User: The target is a stress-response A/B barrel domain-containing protein from Rhodobacterales, and the binder is a nanobody (VHH).

Target sequence: MLRHIVLISFKAEATAAQRDAWRVAVTDMCETSSEVLSFTLGDNIGRGPNHQDSALVADFRDVAAFRRYIASAAHLEYVENHARHVVETIAAIQHEH

Starting nanobody: QVQLQESGGGLVQAGGSLRLSCTTSGFTGPIAFLSWFRQAPGEEREFVGRILTPTGYTRYADSVKGRFTISRDNAKNTFYLQMNSLKTEDTAVYYCAAREIRGRYDYWGQGTQVTVSS

Co-folded model of the target and the binder:
Amino acid sequence: MLRHIVLISFKAEATAAQRDAWRVAVTDMCETSSEVLSFTLGDNIGRGPNHQDSALVADFRDVAAFRRYIASAAHLEYVENHARHVVETIAAIQHEH
Amino acid sequence: QVQLQESGGGLVQAGGSLRLSCTTSGFTGPIAFLSWFRQAPGEEREFVGRILTPTGYTRYADSVKGRFTISRDNAKNTFYLQMNSLKTEDTAVYYCAAREIRGRYDYWGQGTQVTVSS
């Protein structure tokens, strides 16, 4: 299985309402995708200098499933309506587990 | 305590319309989304549609797209499922489910029966 991990930080100008809309959009996208086997989304509760604002952990069958997910209409809509306006930085890693 | 209560189910002829209601109460934080699901006897529960409450965006299963519409009345803490052009295959128990923005679990209603006769 492929585990995809994403850490994000929000734009300074993103409002609380925009951040909440982002959380809802990610949750909806992951739940409705046939490619996402399981996921978690959580806010940072740590205080370290390298801690980001939020983390998504999503599991896929393989790289091909991940590529279909990235290319999906739902993911493209999520990027255009939410991520483009709310997310400042993204860090990601994928590993087998 | 969180409660969801569906109403408005009943018997309707094919081609007819029906509006279901889901009244919500007891949420301590904002609702992220409200979903409608349905389950026919001997079948798995299937997704019907969802409204994302921060934006009003709606999403529907292909089998109901164009026929079903989800809406919200904030003053009444109520969500609606408007079902038009009903078919016999729409016969099922319909459930509403909701999740809080930072919640991990859905809260479910008890279900309401919709029966579409030919």
């Amino acid at each position: 299985m492929l585990r995809h991990i994403v850490l994000i930080s929000f734009k300074a100008e993103a409002t609380a309402a925009q951040r909440d809309a982002w959380r809802v959009a990610v949750t909806d996208m992951c739940e409705t995708s046939s490619e996402v086997l399981s996921f978690t989304l959580g806010d940072n509760i740590g205080r370290g200098p390298n801690h980001q604002d939020s983390a998504l952990v999503a599991d896929f069958r393989d790289v091909a499933a991940f590529r279909r997910y990235i290319a999906s209409a739902a993911h493209l809509e999520y990027v255009e309506n939410h991520a483009r306006h709310v997310v400042e930085t993204i860090a990601a890693i994928q590993h087998e587990h | 305590q969180v409660q969801l209560q569906e109403s408005g189910g009943g018997l309707v002829q094919a081609g007819g319309s029906l509006r279901l209601s889901c009244t919500t109460s007891g949420f301590t934080g904002p609702i992220a989304f409200l979903s409608w699901f349905r389950q026919a006897p001997g079948e798995e529960r299937e997704f019907v549609g969802r409204i994302l409450t921060p934006t009003g965006y709606t999403r529907y299963a292909d089998s109901v797209k164009g026929r079903f519409t989800i809406s919200r009345d904030n003053a009444k803490n109520t969500f609606y499922l408007q079902m038009n052009s009903l078919k016999t295959e729409d016969t099922a128990v319909y459930y509403c489910a909701a999740r809080e923005i930072r919640g991990r679990y859905d809260y479910w209603g008890q279900g309401t029966q919709v029966t579409v006769s030919s």

What does the site look like?

Advisor: It is mostly helical and rich in acidic side chains. The target's Asp20, Asp28 and Glu31 lie along a helix with Ala21, Arg23, Val24, Thr27 and Thr32. Its Glu77 sits in another helical stretch and its Asp43 in a strand. Numbering is sequential along each chain, with no antibody scheme applied. Every structure and effect described here is computed, not measured.

User: How does the starting nanobody meet that surface?

Advisor: In CDR1, Ala32 rests on target Val24 and Phe33 on target Thr27. Leu52 and Pro54 of CDR2 and Ile101 of CDR3 also gather around that valine. The binder's Arg50, Arg59, Arg99 and Arg102 form salt bridges with the surrounding acids.

User: Taking that design as the incumbent, the best so far, what does R50Y do?

Advisor: Predicted affinity is far lower. Arg50 in CDR2 pairs with target Asp28 and Glu31, and with tyrosine there the nanobody has no reliably predicted position. A neutral ring probably cannot replace a positive charge between neighboring carboxylates.

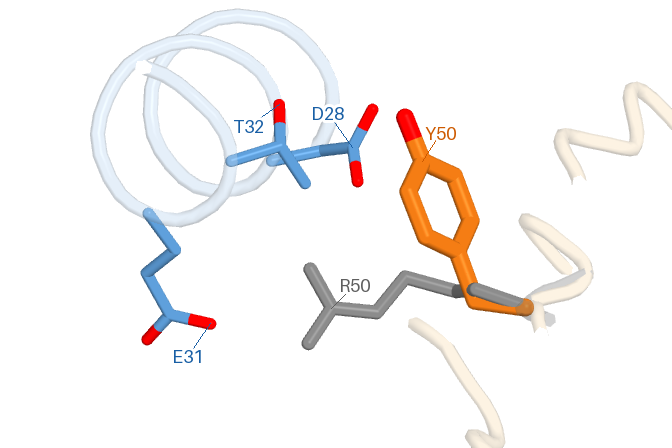
R50Y is laid onto the incumbent's pose, with the old side chain gray, the new one orange, and target Asp28, Glu31 and Thr32 blue. These views use one predicted model apiece and draw its polar contacts as dashes; the text counts only contacts that most of the models share.

User: What about R59V?

Advisor: This variant is a much poorer predicted binder. Arg59, also in CDR2, forms a salt bridge with target Asp28 and lies against target Thr32. Valine has neither the charge nor the reach, which may be why the modelled complex becomes uncertain.

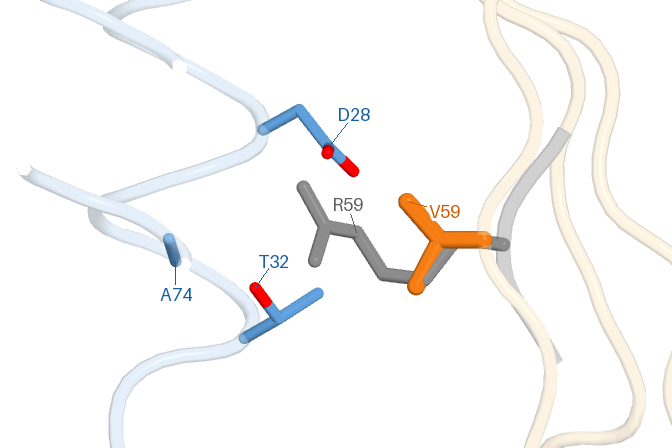
R59V is shown with target Asp28, Thr32 and Ala74.

User: And Y57F?

Advisor: Predicted affinity is about the same, so the incumbent stays. Tyr57 in CDR2 only grazes target Glu77, and phenylalanine makes no consistent contact. The hydroxyl seems to contribute little in this design.

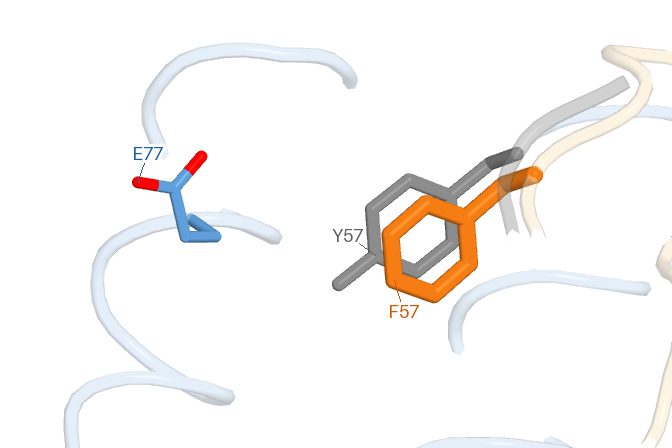
Y57F is shown with target Glu77.

User: What happens with T53V and Y105S together?

Advisor: The variant is a better predicted binder and becomes the incumbent, carrying both substitutions forward. Neither position 53 in CDR2 nor position 105 in CDR3 keeps contact with the target, before or after. The contacts do not explain the gain, and neither substitution can be credited alone.

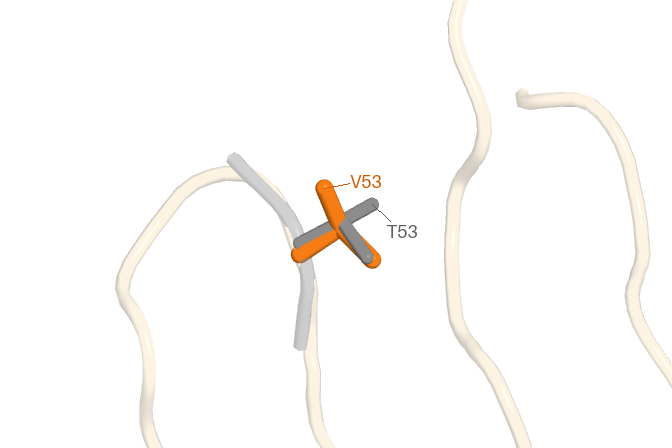
T53V is shown, with no target residue near enough to draw.

User: How does Y57N combined with R59E fare?

Advisor: Predicted affinity is much lower, and no dependable arrangement emerges. Glutamate puts a negative charge where binder Arg59 pairs with target Asp28, so repulsion is plausible, and the valine result already suggests that losing this arginine is costly. The effect of asparagine, replacing a tyrosine that just brushes target Glu77, cannot be separated out.

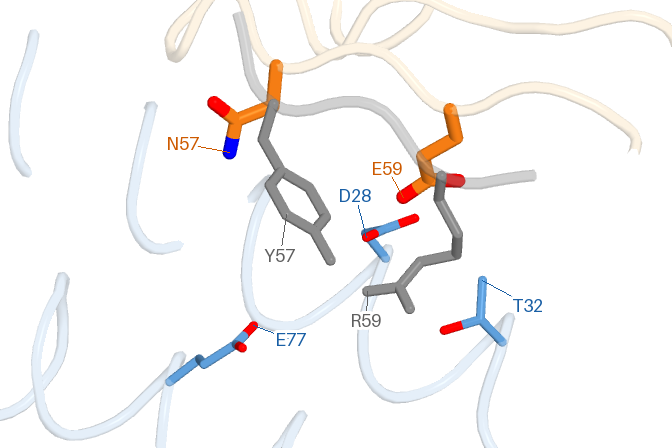
Y57N and R59E are shown with target Asp28, Thr32 and Glu77.

User: What does L52Y do?

Advisor: It gives a far poorer predicted binder. Leu52 in CDR2 nestles against target Val24 and Asp28, while the tyrosine variant cannot be placed with confidence. A longer, rigid side chain with a polar tip may not fit so close to the helix.

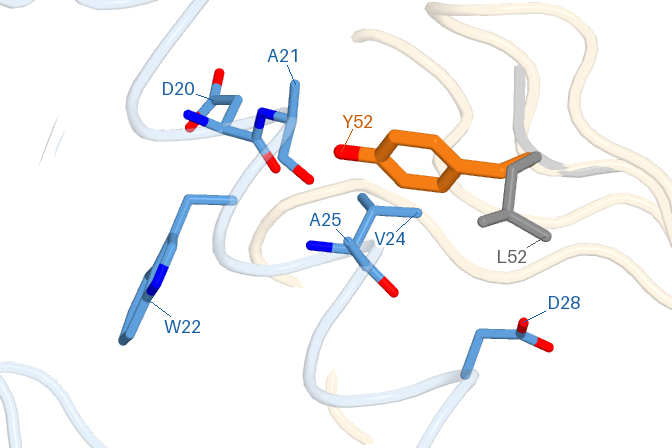
L52Y is laid onto the incumbent's pose near target residues including Ala21, Val24 and Asp28.

User: And I101F?

Advisor: Predicted affinity is essentially unchanged, and the incumbent keeps isoleucine. Either side chain at this CDR3 position lies against target Asp20 and Val24, suggesting there is room for a ring. Binder Tyr57 also gains a hydrogen bond to target Glu77, without a net benefit.

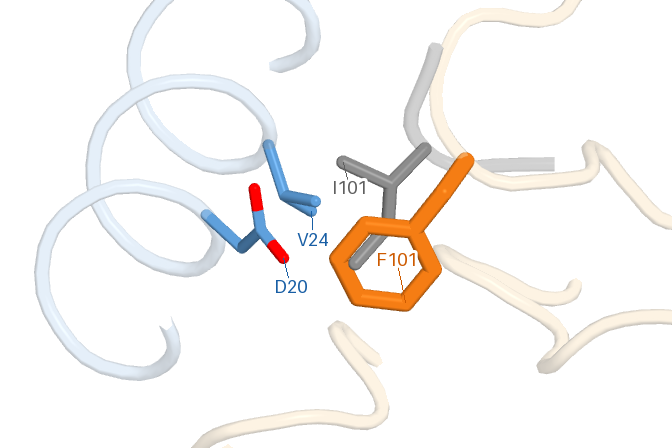
I101F is shown with target Asp20 and Val24.

User: What comes of A32G?

Advisor: Predicted affinity is higher, and this variant becomes the incumbent. Going into this comparison, Ala32 in CDR1 only skims target Val24, and glycine does the same. The new contact is elsewhere, with binder Arg102 settling against target Arg23. Removing the methyl group or freeing the backbone may let the loops sit more comfortably.

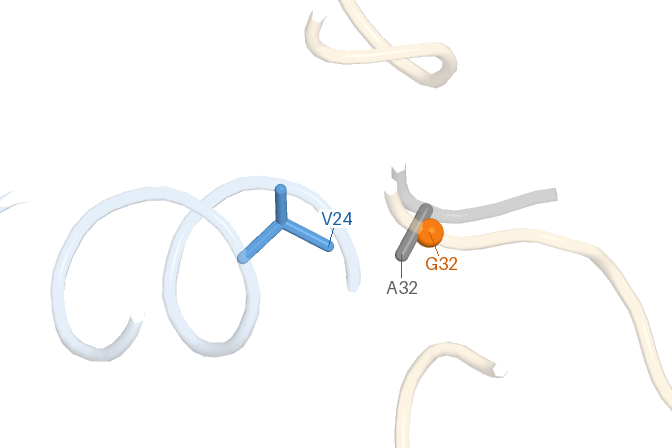
A32G is shown with target Val24.

User: What about G32W at that same position?

Advisor: The variant is a much poorer predicted binder. Glycine's light contact with target Val24 gives way to a complex too uncertain to interpret. Tryptophan, the largest side chain, probably crowds the helix or distorts CDR1.

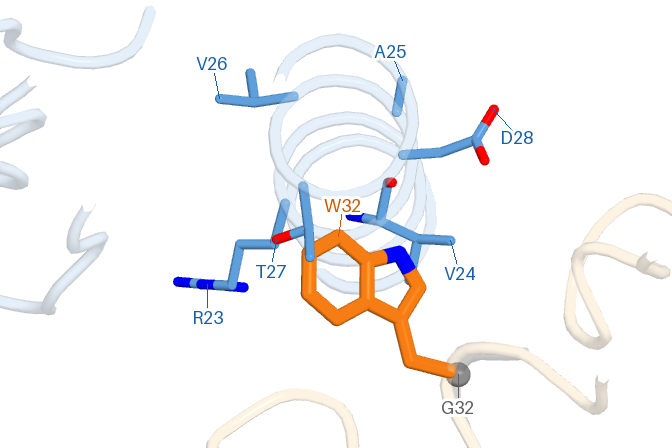
G32W is laid onto the incumbent's pose near target residues including Arg23, Val24 and Thr27.

User: How does L52Y do in the current incumbent?

Advisor: Predicted affinity is again far lower. Leucine sits against target Val24 and Asp28, and tyrosine again leaves the placement unresolved. The same result with binder Gly32 present suggests a problem of fit local to position 52.

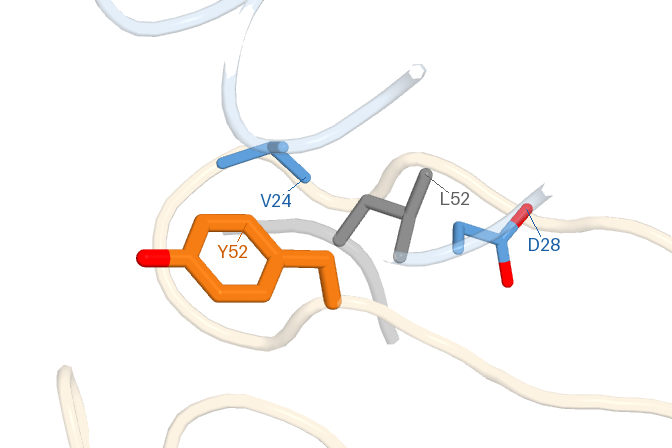
L52Y is shown with target Val24 and Asp28.

User: And G32R?

Advisor: This is a far poorer predicted binder, with no trustworthy pose. Arginine might seem suited to an acidic target, but the glycine it replaces lies beside the target's nonpolar Val24. Together with alanine and tryptophan, it suggests that small size or backbone freedom matters most here.

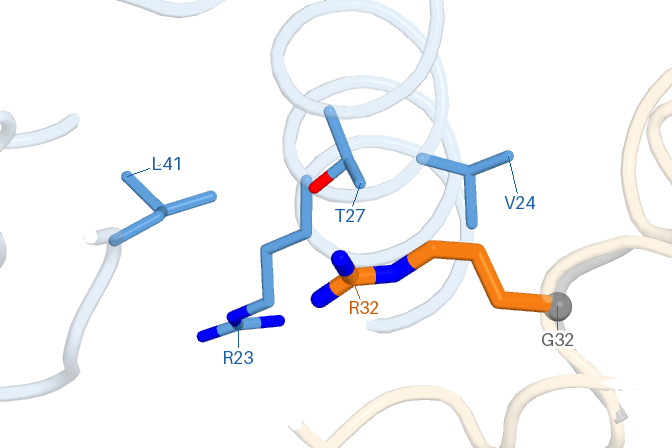
G32R is laid onto the incumbent's pose near target Arg23, Val24, Thr27 and Leu41.

User: What does Y57K do?

Advisor: Predicted affinity is far higher, making this the new incumbent. In the preceding one, binder Tyr57 has a hydrogen bond to target Glu77, and lysine replaces it with a salt bridge. Elsewhere in CDR2, Pro54 gains contact with target Asp20 and Thr55 with target Ala21. Since phenylalanine makes little difference, the likely benefit is a flexible, positive side chain meeting the carboxylate, perhaps helped by closer seating of the loop.

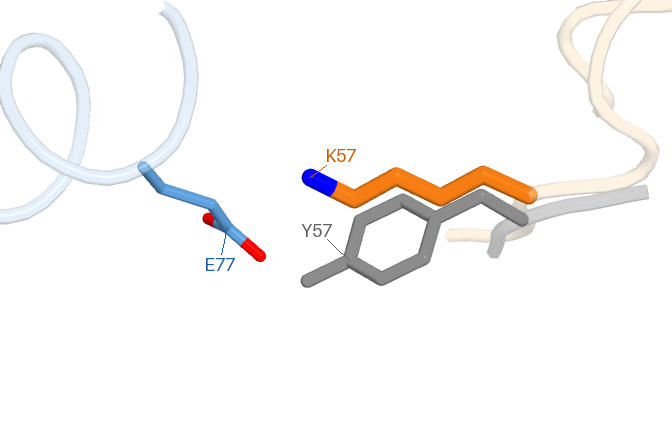
Y57K is shown with target Glu77.

User: How about I101L?

Advisor: It is a poorer predicted binder. The incumbent's Ile101 covers target Asp20, Arg23 and Val24, whereas leucine keeps only Asp20. Binder Arg102 also loses its salt bridge to target Asp20 and its packing against target Arg23. Leucine matches isoleucine in size but branches farther from the backbone, and the larger phenylalanine is tolerated in an earlier incumbent, so shape seems to matter more than volume.

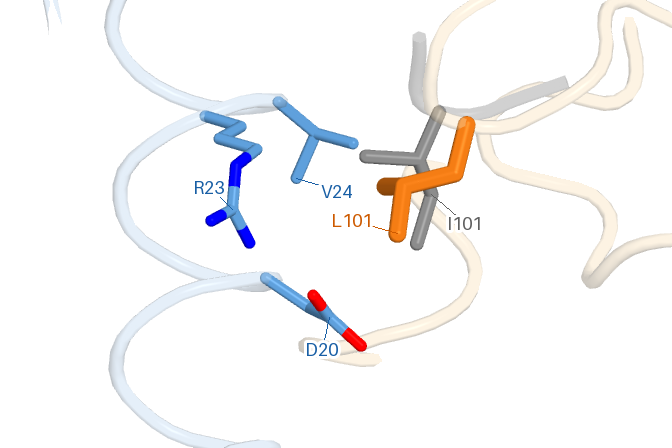
I101L is shown with target Asp20, Arg23 and Val24.

User: What is the effect of F33Q?

Advisor: Predicted affinity is much lower. Phe33 in CDR1 lies across target Val24 and Thr27, while glutamine makes only a glancing contact with target Glu31. The ring probably covers the methyl groups of that patch in a way a flexible, polar amide cannot.

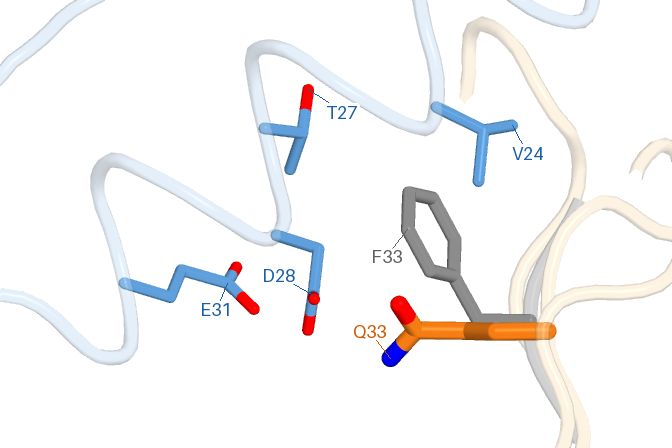
F33Q is shown with target Val24, Thr27, Asp28 and Glu31.

User: And R99H?

Advisor: The result is a far poorer predicted binder. Arg99 in CDR3 forms a salt bridge with target Glu31, but histidine, shorter and mostly neutral, merely brushes target Thr27. Binder Phe33, Pro54 and Thr55 also lose contact with target Val24, Asp20 and Ala21, respectively. The salt bridge may therefore help hold the other loops against the helix.

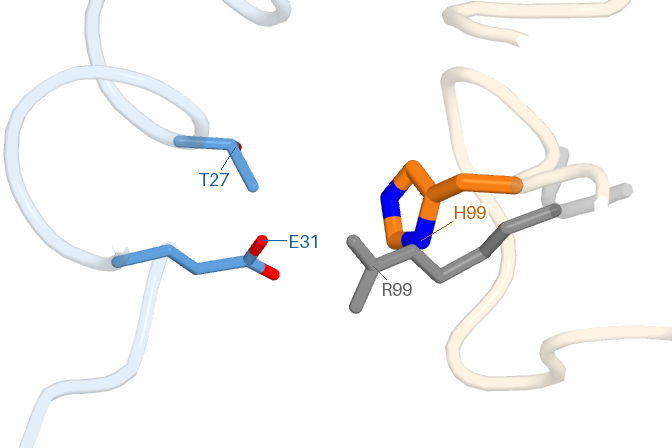
R99H is shown with target Thr27 and Glu31.

User: What about R50F together with R99E?

Advisor: Predicted affinity is far lower, and the nanobody's placement is uncertain. Binder Arg50 pairs with target Asp28 and Glu31, and binder Arg99 shares that glutamate. A neutral ring and an acid presumably remove this attraction and add repulsion, though their separate effects are unknown.

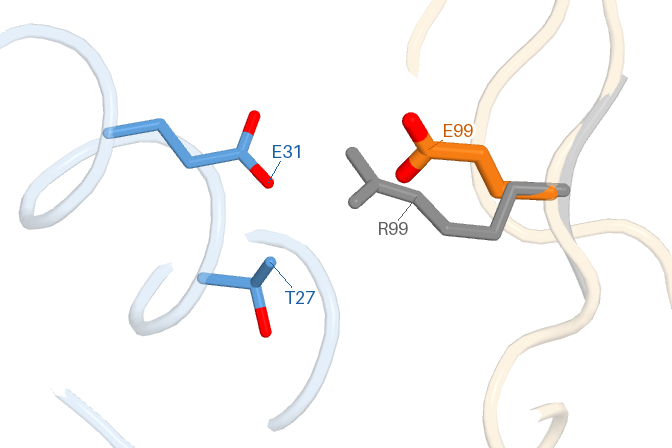
R99E is laid onto the incumbent's pose near target Thr27 and Glu31.

User: Which design is best overall?

Advisor: It is the incumbent carrying A32G, T53V, Y57K and Y105S, a far better predicted binder than the starting nanobody, with a confidently modelled interface.

Its sequence: QVQLQESGGGLVQAGGSLRLSCTTSGFTGPIGFLSWFRQAPGEEREFVGRILVPTGKTRYADSVKGRFTISRDNAKNTFYLQMNSLKTEDTAVYYCAAREIRGRSDYWGQGTQVTVSS

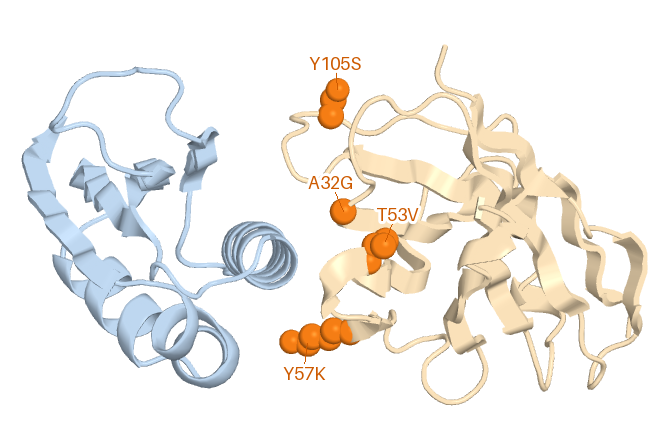
The whole final complex is shown with the target pale blue, the binder pale orange, and side chains that differ from the start as orange spheres.

User: What does this target want from a binder?

Advisor: The predictions favor long, positive side chains facing its acids. Binder Arg50 pairs with target Asp28 and Glu31, binder Arg59 with target Asp28, binder Arg99 with target Glu31, and binder Lys57 with target Glu77. Binder Arg102 reaches target Asp20 and Asp43, although no variant tests it.

Around target Val24, they favor well-fitted nonpolar residues on the binder: phenylalanine at 33, leucine at 52 and isoleucine at 101, where phenylalanine also appears acceptable. Glycine is preferred at 32. Binder Val53 and Ser105 are favored as a pair, for reasons the contacts leave open.

To preserve predicted affinity, avoid neutral or acidic replacements for the arginines at binder positions 50, 59 and 99, as well as tyrosine at 52, glutamine at 33, leucine at 101 and bulk at 32. Added positive charge appears useful where it has both room and an acidic partner within reach.